Single-residue variants of a minibinder designed against glutathione peroxidase

Target, glutathione peroxidase: MKSLALAFALCLGAAPALAESAYDFSFEKLEGGELPLAAYKGKVLVVVNTASFCGFTDQYKGMVKLWDAYKDKGVIVIGVPSDDFDQEPGSNAEIKEFCELTYGVDFPMAGKTHVIGKDAHPFYKWAATSFGEDQVPSWNFHKYLIGQDGQIVDSYSAFTGPTGLSGAIDKLLAAPKS

Starting binder: MTEEEITKALKLAYVEMATAILNAFLERMGENKSDDEKKEFEAFQKADQARFKAFLEFLEARKQ

Folding the sequences together gives this model.
Amino acid sequence: MKSLALAFALCLGAAPALAESAYDFSFEKLEGGELPLAAYKGKVLVVVNTASFCGFTDQYKGMVKLWDAYKDKGVIVIGVPSDDFDQEPGSNAEIKEFCELTYGVDFPMAGKTHVIGKDAHPFYKWAATSFGEDQVPSWNFHKYLIGQDGQIVDSYSAFTGPTGLSGAIDKLLAAPKS
Amino acid sequence: MTEEEITKALKLAYVEMATAILNAFLERMGENKSDDEKKEFEAFQKADQARFKAFLEFLEARKQ
């Protein structure tokens, strides 16, 4: 009994998701410099891949509303521009100008980033392995909701507007991780 | 207007058109069954990408 339990415990190193959380990753900022997620440790994260030339691009308005409602409550909204769905050909400077002037975006934005496939950013590769390969972005404006322990709680497709996450966010804020 | 300013205006007009097309698609799709909705949306995505590619070719042709 004790010897079998010890042998079983020695196999615990095969659990691939135990070593990492969302806070272990860093993006490049849209305006240049680093955007380390470690700076947001302990906060709820809403990470959304974006594009400027998509019919869902109006969701930037919902992201601003979500940010305004929750930024002082320990929630960070992060936009991650990507050309992986062939609708973000512009430079980081063009993306910055578009989202700020058209939608008044003032939440953190990464620079243009790969979100799917073999070239996906380490954050998105981690999300695929830790939360599910079937939960990776299938289009622009896919959302990952990350709890205060840095683990993914849920994901949402473009069909769920950003303010539709409010109920899940409220649950996270009301029930702190034990 | 400079050529750069005309290009920015065309890009913004494209986004407004893409939004209108998507909204019409979503209104129709809300009347469909869920399994057919995934297949129909996948076809819409391919058409949407093709429209944007054609728009980029149009912008390139304008530089001639």

All structures and binding outcomes described here are predicted by computation, and none has been measured.

1. The first mutant changes binder glutamine 49 to phenylalanine in helix 2, where the glutamine hydrogen-bonds to the backbone of target Phe85 and rests against target Trp139. Evaluated for its effect on binding, the change is predicted to be strongly unfavorable. The mutant cannot be placed reliably on the target, so its contacts are unknown. A phenyl ring cannot supply the hydrogen bond and may be too bulky for the site. The starting design is kept.

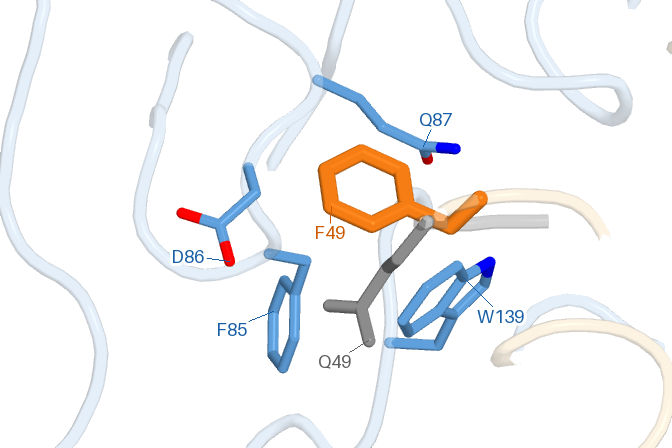
Glutamine 49 (gray) to phenylalanine (orange), overlaid on the starting pose, with target Phe85, Asp86, Gln87 and Trp139 in blue. These views use one predicted model apiece and draw its polar contacts as dashes; the text goes by what most predictions agree on, which may be fewer bonds.

2. Binder Tyr14, in helix 1, lies against target Phe53. Our model suggests that changing tyrosine 14 to valine severely hinders recognition of the target. No dependable binding arrangement emerges. Valine is probably too short to reach Phe53 as the ring does, and its branched side chain is less suited to a helix. Tyr14 stays.

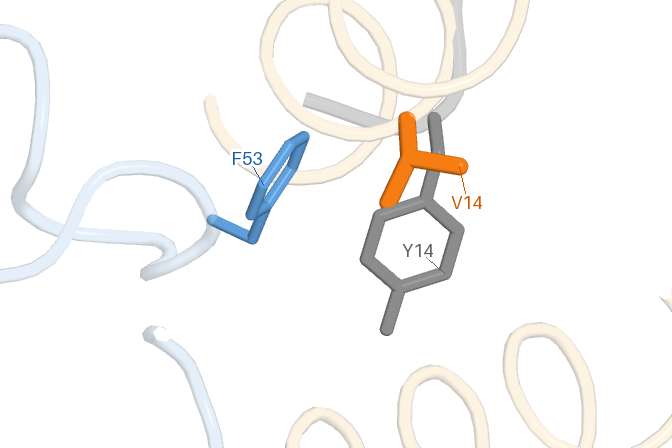
Tyrosine 14 to valine, with target Phe53.

3. This mutant changes binder glutamine 45 to lysine in helix 2, where the glutamine leans on target Trp139. In summary, the prediction is an improvement. Lys45 keeps the tryptophan contact and adds a hydrogen bond to the backbone of target Ser138, while binder Val15 gains contact with target Thr57. Lysine likely suits the site because its long hydrocarbon stem can lie along the indole ring while its amino group reaches a backbone carbonyl. This becomes the best design so far.

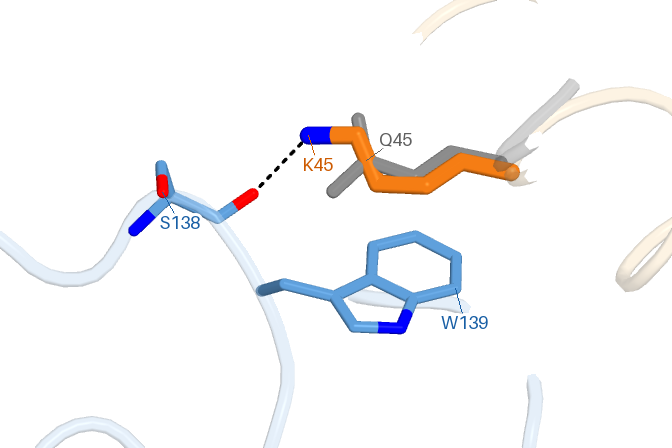
Glutamine 45 to lysine, with target Ser138 and Trp139.

4. At the same binder position, lysine 45 to tyrosine replaces the side chain that touches target Trp139 and bonds to the Ser138 backbone. Introducing it is expected to lower binding. Tyr45 meets target Phe56, Trp139 and Phe159 but lacks the hydrogen bond. Elsewhere, binder Phe44 gains contact with target Phe56, and binder Leu56 parts from target Pro89. The added aromatic contact apparently does not compensate for these losses, and Lys45 is retained.

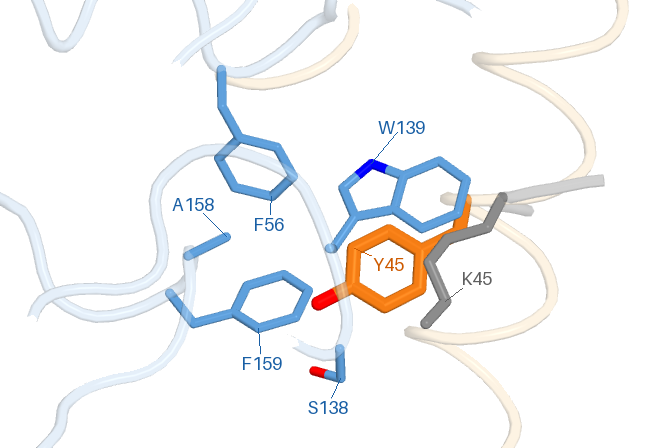
Lysine 45 to tyrosine, with target Phe56, Ser138, Trp139 and Phe159.

5. Changing binder tyrosine 14 to methionine puts a flexible hydrophobic chain in place of the ring that meets target Phe53. Assessed against the best design so far, its computed effect on binding is highly unfavorable. The prediction yields no trustworthy complex. Since neither valine nor methionine substitutes for tyrosine, hydrophobicity alone seems insufficient, and the size and flat shape of the ring probably matter. The change is dropped.

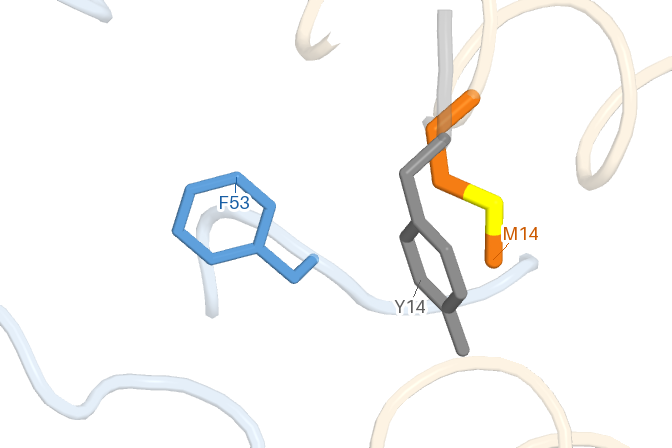
Tyrosine 14 to methionine, with target Phe53.

6. In the best design so far, Thr19 of helix 1 hydrogen-bonds to the backbone of target Gly55. Modelling suggests that threonine 19 to asparagine hinders recognition. Asn19 bonds instead to target Asp58 and Tyr103 and sits against Asp58. These bonds to side chains may be worth less than the original one to the backbone, since they must restrain mobile groups that water already satisfies. Loss of the threonine methyl group could also contribute. Thr19 is kept.

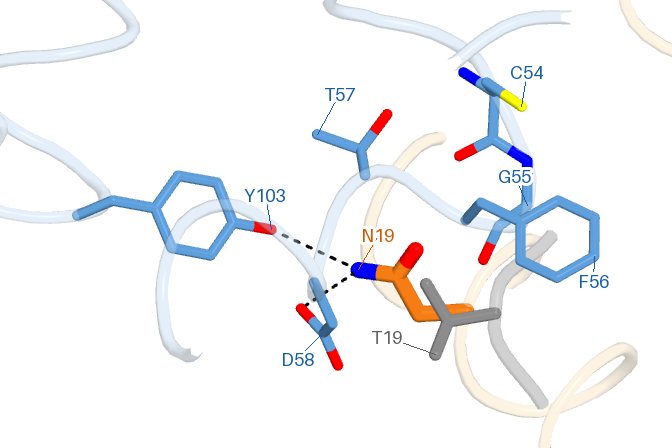
Threonine 19 to asparagine, with target Gly55, Thr57, Asp58 and Tyr103.

7. Binder leucine 22 to glycine removes a helix 1 side chain that presses against target Gly55 and Phe56. The predicted result, in short, is a large improvement. Gly22 only grazes those residues, but contacts appear further along the helix: binder Lys11 forms a salt bridge with target Glu94, binder Leu12 meets target Phe98, and binder Thr19 takes over from Val15 against target Thr57. Glycine usually destabilizes a helix, so the gain suggests that leucine crowds the target loop and that removing it lets the helix seat better. The best design so far now carries Gly22 and Lys45.

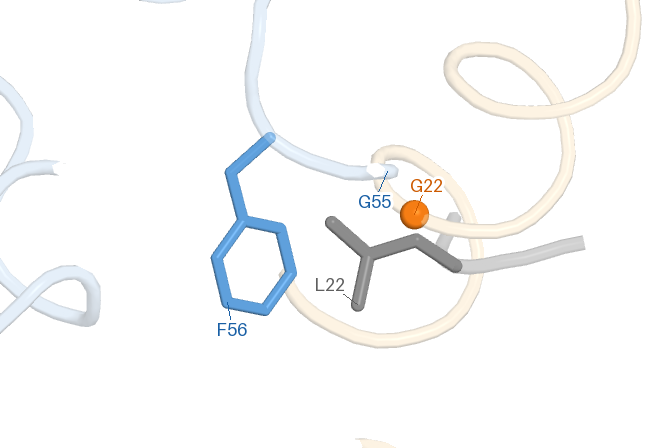
Leucine 22 to glycine, with target Gly55 and Phe56.

8. Asn32, in the loop between the binder's helices, contacts target Phe159. Changing asparagine 32 to proline is predicted to raise binding. Pro32 keeps that contact, and neighboring binder Glu31 now also touches Phe159 and hydrogen-bonds to target Ser157, although the salt bridge from binder Lys11 to target Glu94 is lost. Proline restricts the backbone and may hold the loop in a shape that fits the target. Pro32 is carried forward with Gly22 and Lys45.

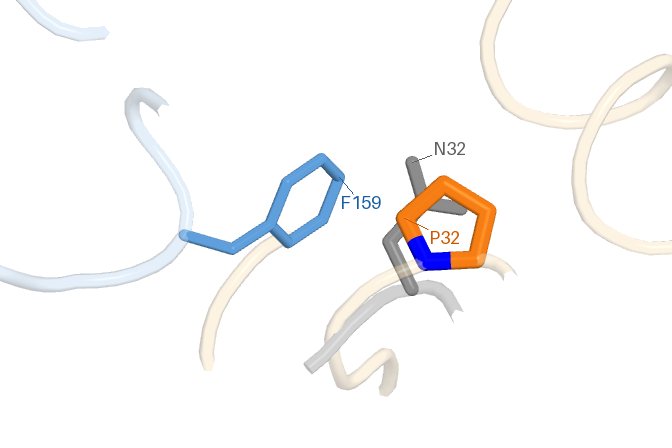
Asparagine 32 to proline, with target Phe159.

9. Binder glutamate 27 to aspartate shortens a helix 1 residue that has no consistent contact with the target. When the change is evaluated for binding, the computed call is neutral. Asp27 likewise makes no lasting contact and has the same charge, which probably explains the result. Glu27 remains.

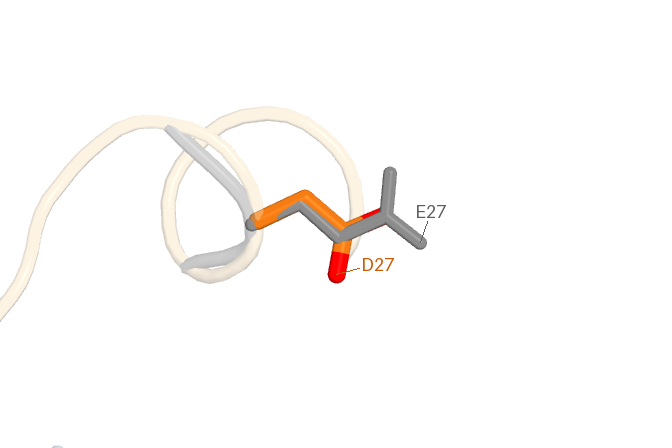
Glutamate 27 to aspartate, with no target residue near enough to show.

10. Gly30, in the binder loop, only brushes target Phe159. Our model suggests that glycine 30 to leucine has little effect on recognition. Despite its size, Leu30 makes equally marginal contact, so its hydrophobic surface presumably goes unused. The change is not adopted.

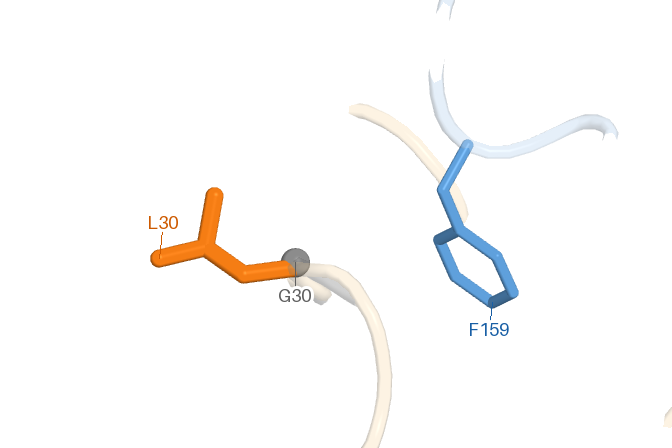
Glycine 30 to leucine, with target Phe159.

11. Binder glutamate 31 to aspartate alters the loop residue that hydrogen-bonds to target Ser157 and lies against target Phe159. The prediction amounts to a neutral change. Asp31 preserves both interactions, suggesting that a carboxylate on either length of side chain can serve here. Glu31 stays.

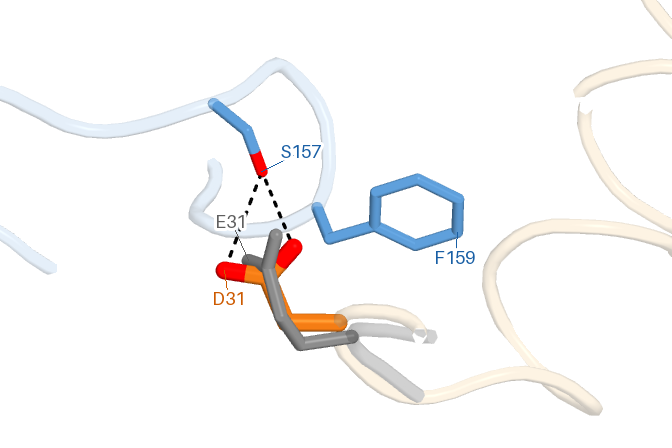
Glutamate 31 to aspartate, with target Ser157 and Phe159.

12. Binder Phe52, in helix 2, nestles among target Phe53, Gln87 and Pro89. Changing phenylalanine 52 to arginine is expected to weaken binding. Arg52 still touches Phe53 but leaves Gln87 and Pro89 for target Asp86, bonding to its backbone, and binder Lys11 regains its salt bridge with target Glu94. These polar interactions seem not to replace the fit of a rigid, nonpolar ring in this patch. Phe52 is retained.

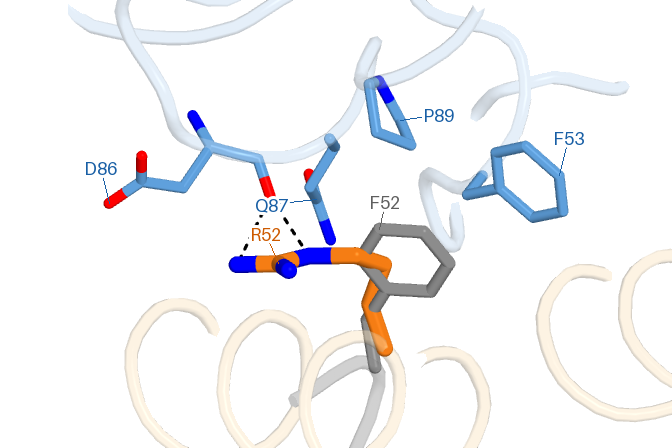
Phenylalanine 52 to arginine, with target Phe53, Asp86, Gln87 and Pro89.

13. Binder glycine 30 to threonine places a small polar side chain at the loop position that skims target Phe159. Its effect on binding is evaluated as neutral in the prediction. Thr30 also hardly reaches Phe159. With glycine, leucine and threonine faring alike, the position appears to be peripheral, and Gly30 is kept.

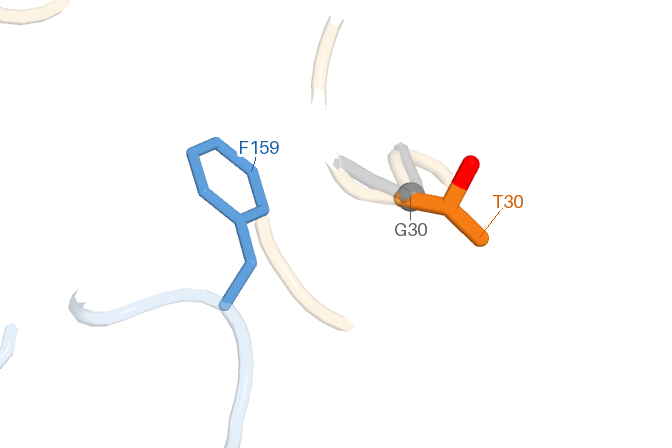
Glycine 30 to threonine, with target Phe159.

14. Binder Phe41, in helix 2, contacts the aromatic cluster of target Phe56, Trp139 and Phe159. The model indicates that phenylalanine 41 to tyrosine leaves recognition essentially unaffected. Tyr41 stays against Phe56 and Phe159 but no longer meets Trp139, a contact that seems dispensable from this position. The best design so far is unchanged.

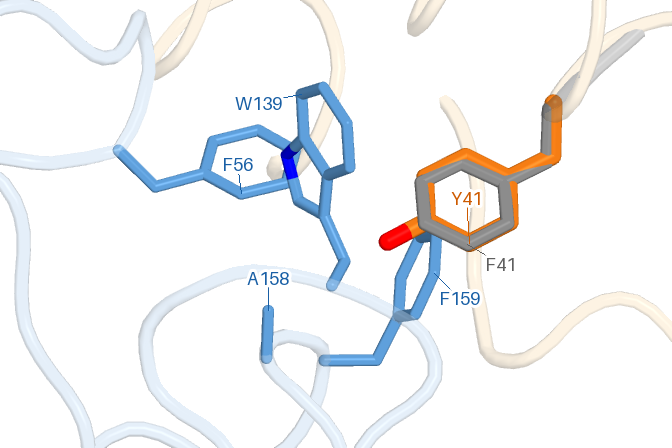
Phenylalanine 41 to tyrosine, with target Phe56, Trp139 and Phe159.

15. Binder lysine 11 to methionine removes the charge from a helix 1 residue that rests on target Phe53. In summary, the modelled change is neutral. Met11 makes the same contact, which suggests that the hydrocarbon part of the lysine is what counts. This agrees with its salt bridge to target Glu94 coming and going without tracking the outcomes. Lys11 remains.

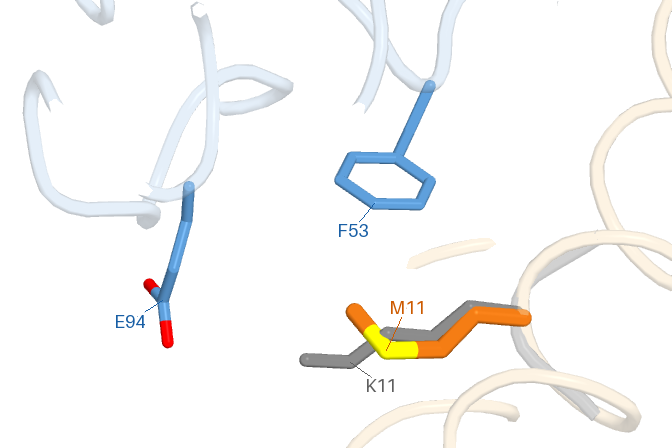
Lysine 11 to methionine, with target Phe53 and Glu94.

16. Binder phenylalanine 41 to leucine substitutes a smaller, aliphatic side chain for the ring touching target Phe56, Trp139 and Phe159. Introducing it is predicted to leave binding largely intact. Leu41 reaches only Phe159, and binder Asp48 also loses touch with target Trp139. The contacts do not explain why these losses cost so little. Phe41 is kept.

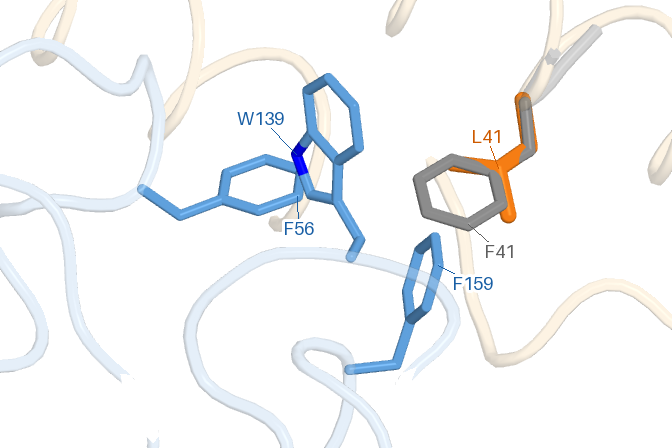
Phenylalanine 41 to leucine, with target Phe56, Trp139 and Phe159.

17. Binder Phe44, in helix 2, sits against target Phe56. Phenylalanine 44 to leucine is evaluated for its effect on binding, and the predicted call is neutral. Leu44 maintains the contact, though binder Phe25 separates from target Phe56 and binder Met29 from target Phe159. A nonpolar side chain without a ring appears to be enough here. The change is not carried forward.

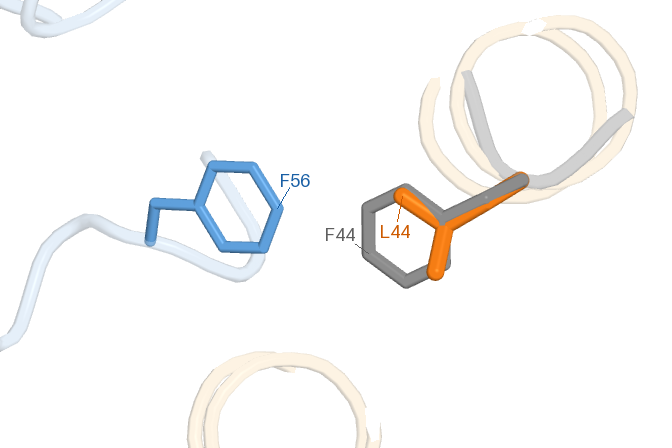
Phenylalanine 44 to leucine, with target Phe56.

The best design overall is mutant 8, which combines leucine 22 to glycine, asparagine 32 to proline and glutamine 45 to lysine. It is predicted to bind far better than the starting design, and its interface is modelled with confidence.

Final binder: MTEEEITKALKLAYVEMATAIGNAFLERMGEPKSDDEKKEFEAFKKADQARFKAFLEFLEARKQ

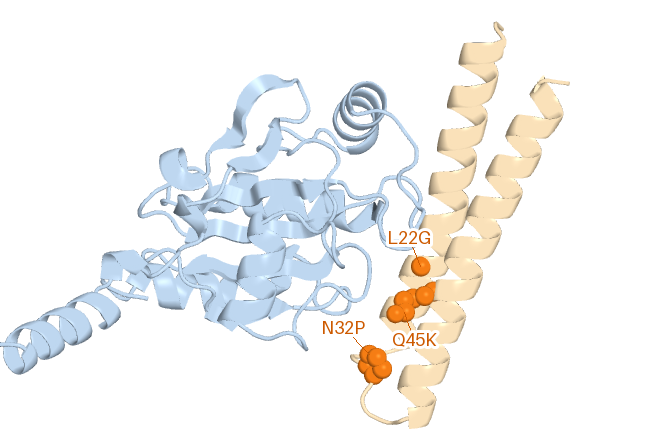
The final complex, with the target in pale blue, the binder in pale orange and the changes at binder positions 22, 32 and 45 as orange spheres.

The predictions favor a binder that covers the aromatic residues on this target's loops. Around target Phe53, they prefer rings at binder positions 14 and 52, supported by nonpolar contact from positions 11 and 15. Target Phe56 and Phe159 are covered by a broader group, binder Phe25, Leu26, Met29, Phe41 and Phe44, in which leucine is tolerated at either 41 or 44. In the binder loop beside target Phe159, proline is preferred to asparagine at 32, and either acidic residue serves at 31. Position 22 appears to need room for target Gly55 and Phe56, with glycine far ahead of leucine.

The predictions also favor polar side chains that reach the target backbone while lying against target Trp139, as binder Lys45 and Gln49 do. Binder Asp48 is similarly placed, bonding to target Gly55 and Gln87, while binder Lys8 pairs with target Glu97 and binder Asn23 with target Asp58, although no mutant tests positions 8, 23 or 48.

The choices to avoid, on these models, are valine or methionine at binder position 14, phenylalanine at 49 and leucine at 22, followed by tyrosine at 45, arginine at 52 and asparagine in place of Thr19. The changes tried at 27 and 30 make little difference. Overall, predicted binding seems to benefit more from an uncrowded fit, aromatic cover of target Phe53 and hydrogen bonds to the target backbone than from added side-chain bulk.